# Exploring a nanobody against ribonuclease VapC

The target is ribonuclease VapC from Acidobacteriota.

Target sequence: MTSILIDSDILIEVSRGRDAGLVTKWDSLARSQAVLVCSPVTVAELWHGARPQEHKILEDLFAVIQCVPIDLEIGRRAGDYLRVFAKSHSVELGDALIAATASLHGLELWTRNRRHYPMKGLAFF

Starting nanobody, numbered sequentially along its chain: EVQLVESGGGLVQAGGSLRLSCAASGFTIDGKNSYWYRQAPGKEREWVAAIFSSGNTLYADSVKGRFTISRDNSKNTVYLQMNSLKPEDTAVYYCNVNSVSGGGPGENYWGQGTQVTVSS

A model of the two together, with the target as the first chain:
Amino acid sequence: MTSILIDSDILIEVSRGRDAGLVTKWDSLARSQAVLVCSPVTVAELWHGARPQEHKILEDLFAVIQCVPIDLEIGRRAGDYLRVFAKSHSVELGDALIAATASLHGLELWTRNRRHYPMKGLAFF
Amino acid sequence: EVQLVESGGGLVQAGGSLRLSCAASGFTIDGKNSYWYRQAPGKEREWVAAIFSSGNTLYADSVKGRFTISRDNSKNTVYLQMNSLKPEDTAVYYCNVNSVSGGGPGENYWGQGTQVTVSS
């Protein structure tokens, strides 16, 4: 059993149901013994982009996902990532915080856009 | 030989407390993620609590405020302090310790379980 940190692009796609394979993978994980986690960054991104008719779907998704808080240590590591990768790979603050959360807590990162995560040592789901 | 051994289970009245221990041998828990799961008769195993390699903790909503997961790296042991126990907490409790690898399968160890029975 692993802890899976779920990036915004995955949850956006799950909430809209357009990729059947990804929805099936989500359904399998949600019924499994895996510990599903997300960042406050992801929560903010989903609610920012949500239409009113999507609120119920998002509430249901976040009911089975545990939010991992961002603390000083995550912030420091994200800052280190930005110092190295912000210009070279266009890594934004949100990506850096998610990467730092994954690496610091030993989580597998589930994302469709690995190019956002050039940091070495990240485990991907 | 690699083992996780849970102990500390037993019979307790509702409102009571128990402390479960999960002692690891053959590997170190430092640097790994540790979890408690439970399985009631006829039900699927469910996650209860996690303590990450960082020391950060997470809890299932059903146990928040009542259970505390902790780790003592010097004793290579994970604990679950269970307070304000309810009959619904009756289950076999399992310890799990795992880690991830960026290039392949990580480590994943399970204990044999310890029974907790909460009477009303």

Every effect comes from comparing computer-predicted interfaces, so neither the structures nor the outcomes are measured.

## Variant 1

What happens when the starting nanobody takes Y35H+S54H+N56Y, one replacement in CDR1 and two in CDR2?

Result: Predicted binding is improved, and this becomes the working design. Where N56 meets only the target's H105, the larger Y56 also covers its V68 and P69. H54 trades a hydrogen bond to target H105 for wider packing against E73, L104 and H105, while H35 loses the tyrosine's hydrogen bond to target S3. Elsewhere, binder Y59 gains a backbone hydrogen bond to target Q66, and binder Y37 and N98 lose contacts. This variant alone cannot show which replacement helps.

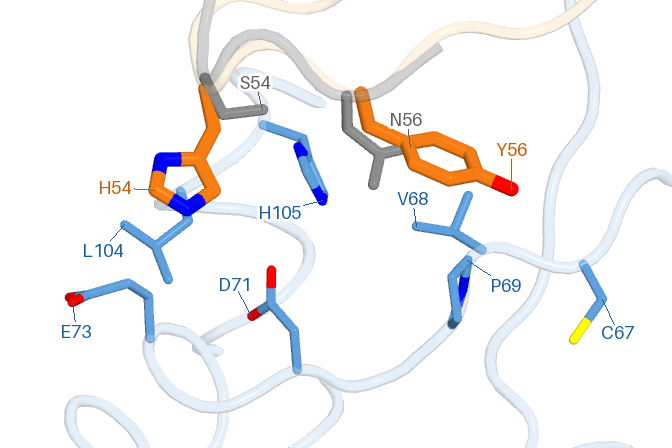
S54H and N56Y, with old side chains in gray, new ones in orange, and target residues including V68, P69, E73 and H105 in blue. These views use one predicted model apiece and draw its polar contacts as dashes; the discussion ignores those that don't recur across predictions.

## Variant 2

What does N98G, which removes a side chain in CDR3, do?

Result: Predicted binding is greatly reduced, and the nanobody cannot be placed reliably. N98 has no consistent contact with the target in the working design, so contacts do not explain the loss. Glycine may loosen the base of the loop.

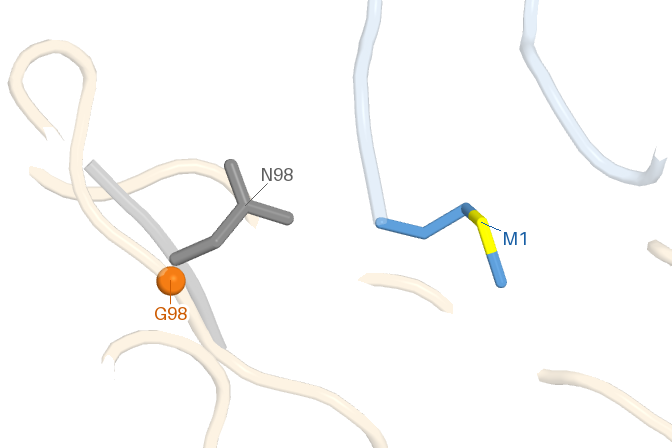
N98G, shown with target M1.

## Variant 3

How does the design fare with L58D in CDR2?

Result: By the model, it is far less likely to bind. L58 rests against the target's Q66, whereas the aspartate variant yields no trustworthy complex. A short, charged side chain probably suits this spot poorly, because shielding it from water is costly.

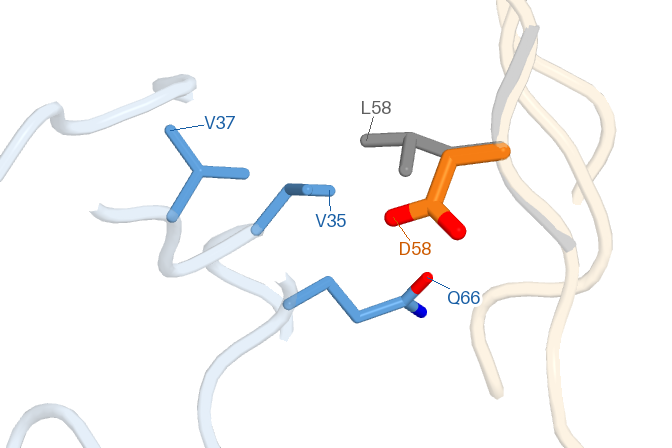
L58D laid onto the earlier design's pose, beside target V35, V37 and Q66.

## Variant 4

What follows from S53G in CDR2?

Result: Predicted binding is reduced. S53 hydrogen-bonds to the backbone of target L104, and glycine keeps no lasting contact. The nanobody also shifts, and its V100 loses its packing against target G106. The serine may help hold the loop in position.

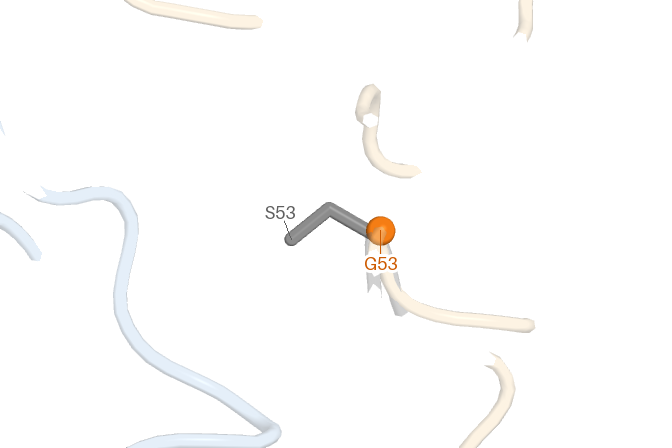
S53G, with the old binder laid onto the new pose.

## Variant 5

What is the joint effect of S53H+L58I+Y59W, all in CDR2?

Result: The model makes this variant less likely to bind. H53 keeps the hydrogen bond to the target's L104 backbone, adds one to G106 and packs along that stretch. I58 meets target Q66 as leucine does, but W59 only grazes it, losing the backbone hydrogen bond. The added contacts do not bring a better prediction, and no single replacement can be blamed.

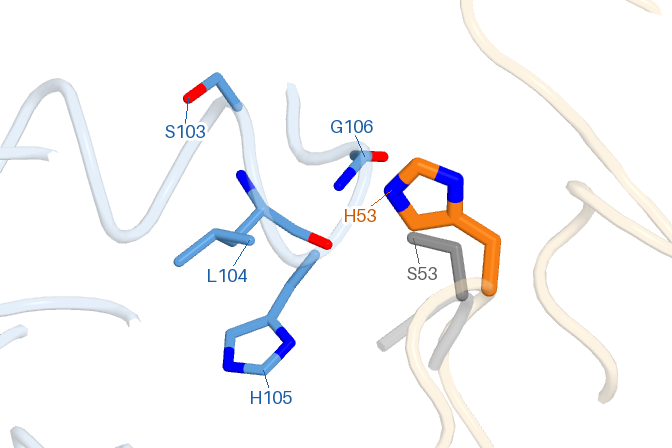
S53H beside target S103, L104, H105 and G106.

## Variant 6

What comes of H35I+F52N+G102L, one replacement in each CDR?

Result: Predicted binding is sharply reduced, with no dependable placement on the target. In the working design, H35 and G102 make only glancing contact, while F52 lies against the target's H105 and L107. Exchanging that ring for a small polar amide is a plausible cause, though it is not isolated here.

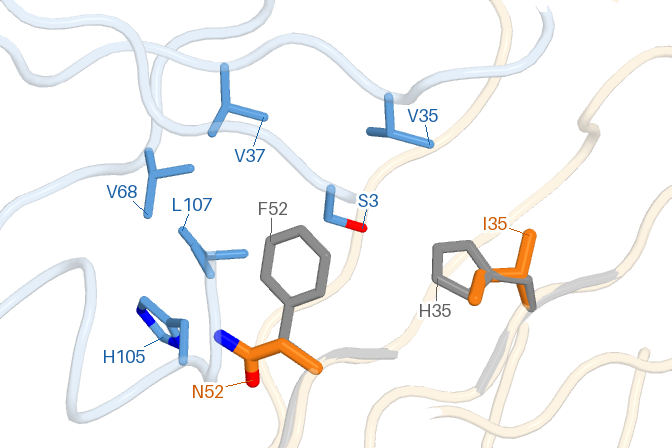
F52N and H35I laid onto the earlier design's pose, near target S3, V35, H105 and L107.

## Variant 7

How does H54S, a return to the starting residue in CDR2, compare?

Result: Predicted binding is improved, and the replacement is carried forward. Serine gives up the histidine's contact with target E73, but stays against the target's L104 and H105 and hydrogen-bonds to the latter. A small hydroxyl group seems to fit this helix end better than a ring. Binder Y37, F52 and N98 also gain contacts with target Q33, S3 and M1 respectively, while binder Y59 loses its backbone hydrogen bond.

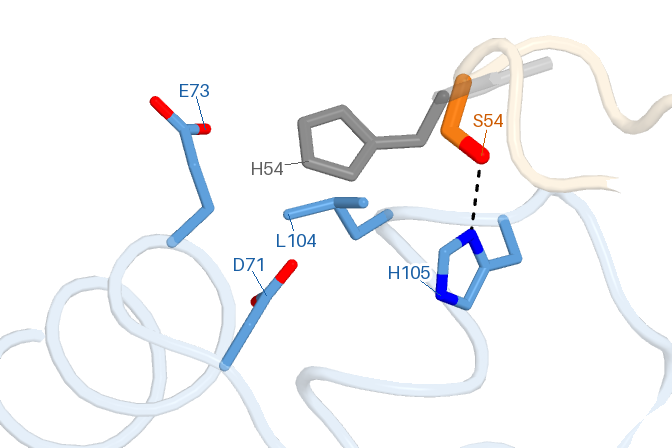
H54S, shown with target D71, E73, L104 and H105.

## Variant 8

What if Y56I puts a branched side chain in place of this CDR2 ring?

Result: The variant is much less likely to bind, by the model. Y56 spans the target's V68, P69 and H105, and with isoleucine no convincing arrangement emerges. Hydrophobic character alone appears insufficient, perhaps because this patch calls for the reach and flat face of a ring.

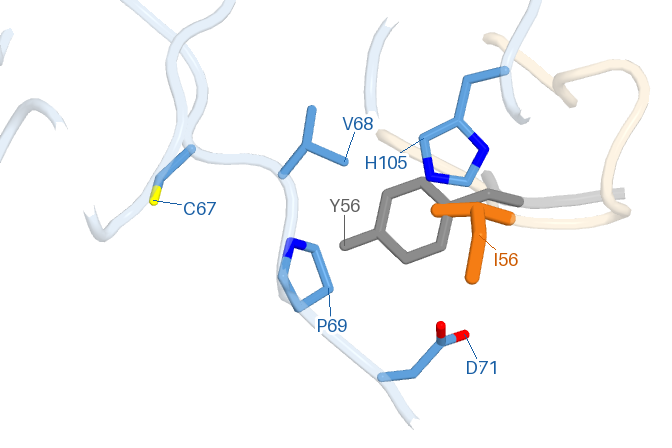
Y56I near target V68, P69 and H105.

## Variant 9

How does the design respond to F52M in CDR2?

Result: Predicted binding is reduced. Phenylalanine touches the target's S3, H105 and L107, and methionine retains only L107. A new hydrogen bond from binder S53 to the backbone of target H105 does not compensate. The flexible chain probably fills this space less completely than the ring.

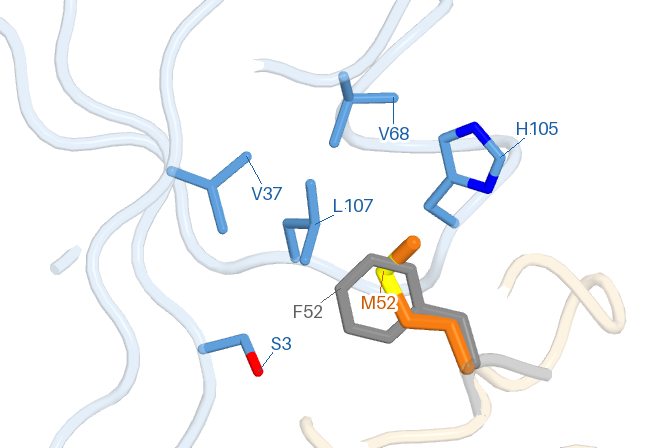
F52M among target S3, V37, V68, H105 and L107.

## Variant 10

What does H35Y, which restores the starting residue in CDR1, bring?

Result: By the model, the nanobody is more likely to bind, and this is the new working design. H35 only brushes the target, whereas Y35 hydrogen-bonds to target S3 and leans on target V35. Tyrosine's extra length appears to bring its hydroxyl within reach of the strand carrying S3. The gain comes even though binder Y37 stops packing against target M1.

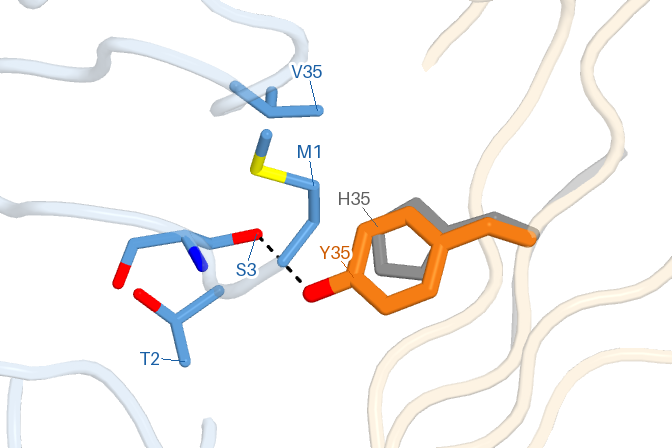
H35Y beside target M1, T2, S3 and V35.

## Variant 11

What is the effect of Y56S in CDR2?

Result: Predicted binding is greatly reduced. The tyrosine's packing across target V68, P69 and H105 shrinks to a faint touch on H105. Serine also has a hydroxyl, so the loss suggests that the ring and its reach are what count.

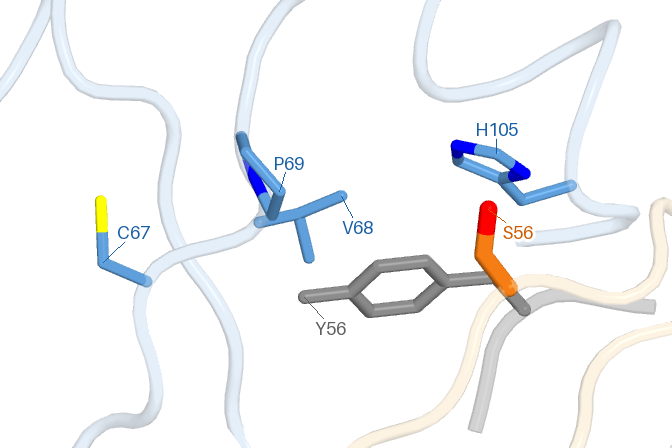
Y56S, shown with target C67, V68, P69 and H105.

## Variant 12

What happens with Y59N, at the end of CDR2?

Result: Predicted binding is essentially unchanged, and the working design keeps Y59. Both tyrosine and asparagine only skim the target's Q66, so this ring seems to contribute little.

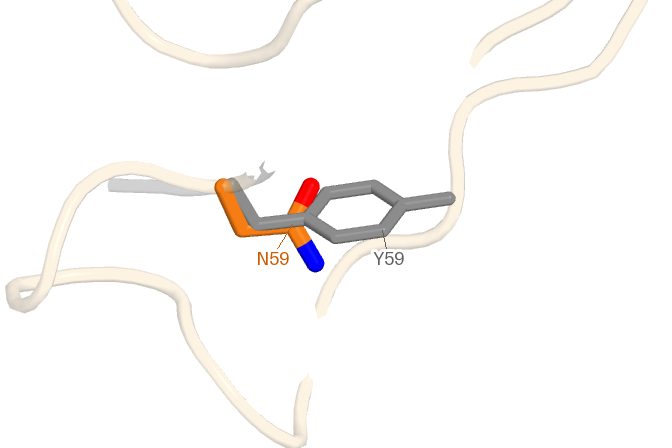
Y59N in close-up, with no target residue near enough to draw.

## Variant 13

How does Y59L, a nonpolar replacement at the same position, fare?

Result: The model finds it about as likely to bind, and it is not adopted. Leucine stays at the fringe of target Q66, as tyrosine does, apparently with no hydrophobic surface to cover.

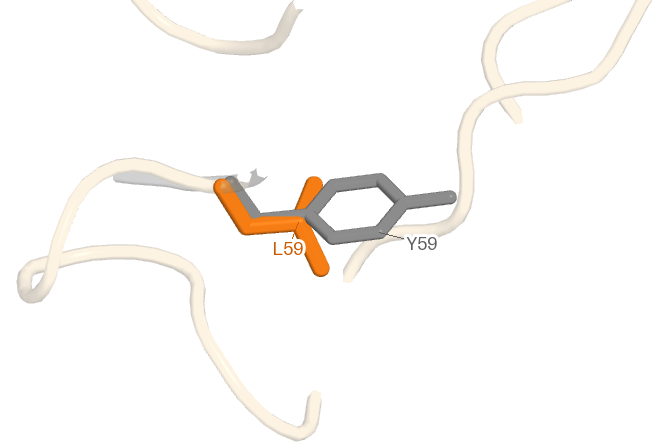
Y59L, with no target residue close enough to appear.

## Variant 14

What about Y59R, which puts a positive charge there?

Result: Predicted binding stays about level, so tyrosine remains. Arginine makes the same marginal contact with target Q66. Amide, aliphatic and charged side chains all behave alike here, which suggests that the position lies outside the core of the interface.

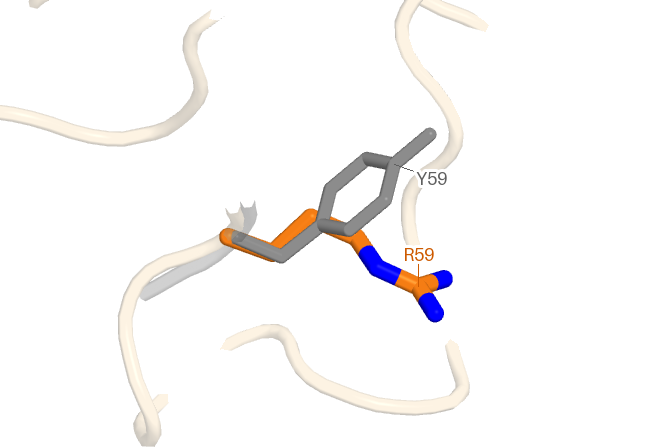
Y59R, with the target too distant to be drawn.

## Variant 15

What does S54H+G102E+N108L do across CDR2 and CDR3?

Result: Predicted binding is reduced. H54 packs against target E73 and hydrogen-bonds to it, but lacks the serine's hydrogen bond to target H105. E102 reaches target G121, where glycine only skirts the neighbouring L122 and A123, and L108 gains a light touch on target M1. The outcome fits the preference for serine in variant 7, although the CDR3 replacements may share responsibility.

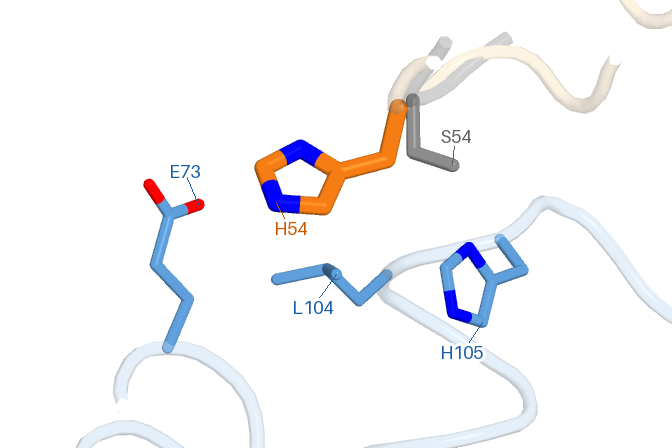
S54H beside target E73, L104 and H105.

## Variant 16

What happens when F52E places an acidic side chain in CDR2?

Result: By the model, the nanobody is far less likely to bind, so the working design keeps F52. The phenylalanine nestles among the target's S3, H105 and L107, whereas the glutamate variant settles into no reliable position. Glutamate probably both gives up the ring's packing and brings a charge into a partly nonpolar space.

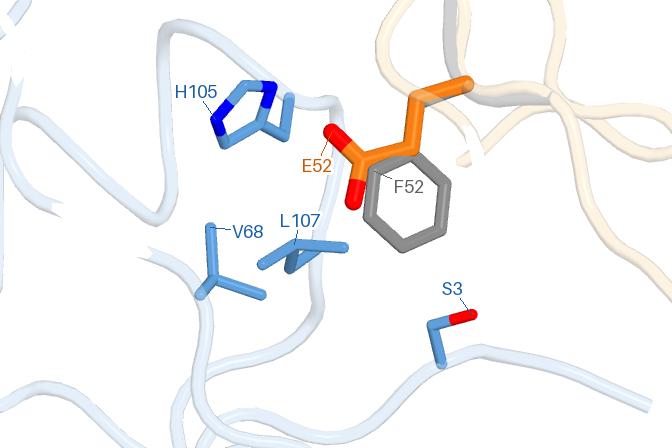
F52E laid onto the earlier design's pose, among target S3, V68, H105 and L107.

## The final design

The best design overall is variant 10: EVQLVESGGGLVQAGGSLRLSCAASGFTIDGKNSYWYRQAPGKEREWVAAIFSSGYTLYADSVKGRFTISRDNSKNTVYLQMNSLKPEDTAVYYCNVNSVSGGGPGENYWGQGTQVTVSS

Its predicted binding is greatly improved over the start, and its interface is modelled with confidence. Because positions 35 and 54 return to their starting residues, N56Y is the only remaining replacement and accounts for the net gain. The other two replacements of variant 1 travel with it at first, yet undoing each improves the prediction.

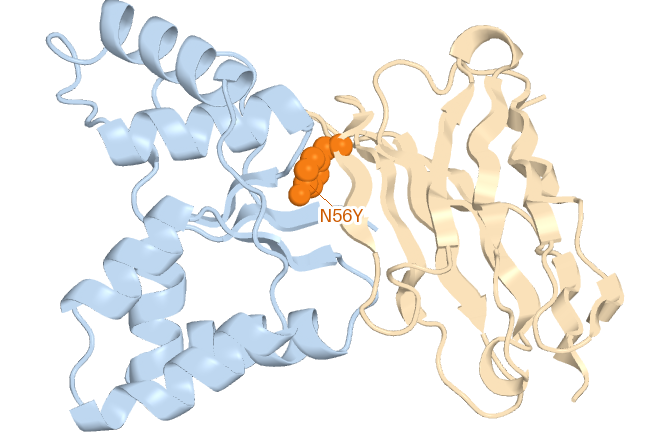
The whole final complex, with the target in pale blue, the binder in pale orange and the side chain that differs from the start, Y56, as orange spheres.

## What this target wants from a binder

The predictions favor a binder that surrounds the target's H105 with CDR2. They prefer tyrosine at binder position 56, extending over target V68 and P69, and phenylalanine at 52, also meeting target S3 and L107. At 54, a serine that hydrogen-bonds to target H105 does better than histidine. In CDR1, they favor tyrosine at 35, long enough to bond to target S3 while resting on target V35.

Around this core, binder N33 hydrogen-bonds to the backbone of target H105 and G106. The framework's Y37 and R45 meet target Q33, and its W47 meets target V35 and Q66. Binder V100 lies against target G106, E108 and A123. None of these binder positions is varied, so their best side chains remain unknown.

The predictions argue against giving up the rings at binder positions 52 and 56, against aspartate in place of the L58 that rests on target Q66, and against glycine at 53 or 98. Position 59 tolerates varied side chains without a predicted gain. Overall, they favor well-placed aromatic rings and hydroxyl groups over simply adding contacts.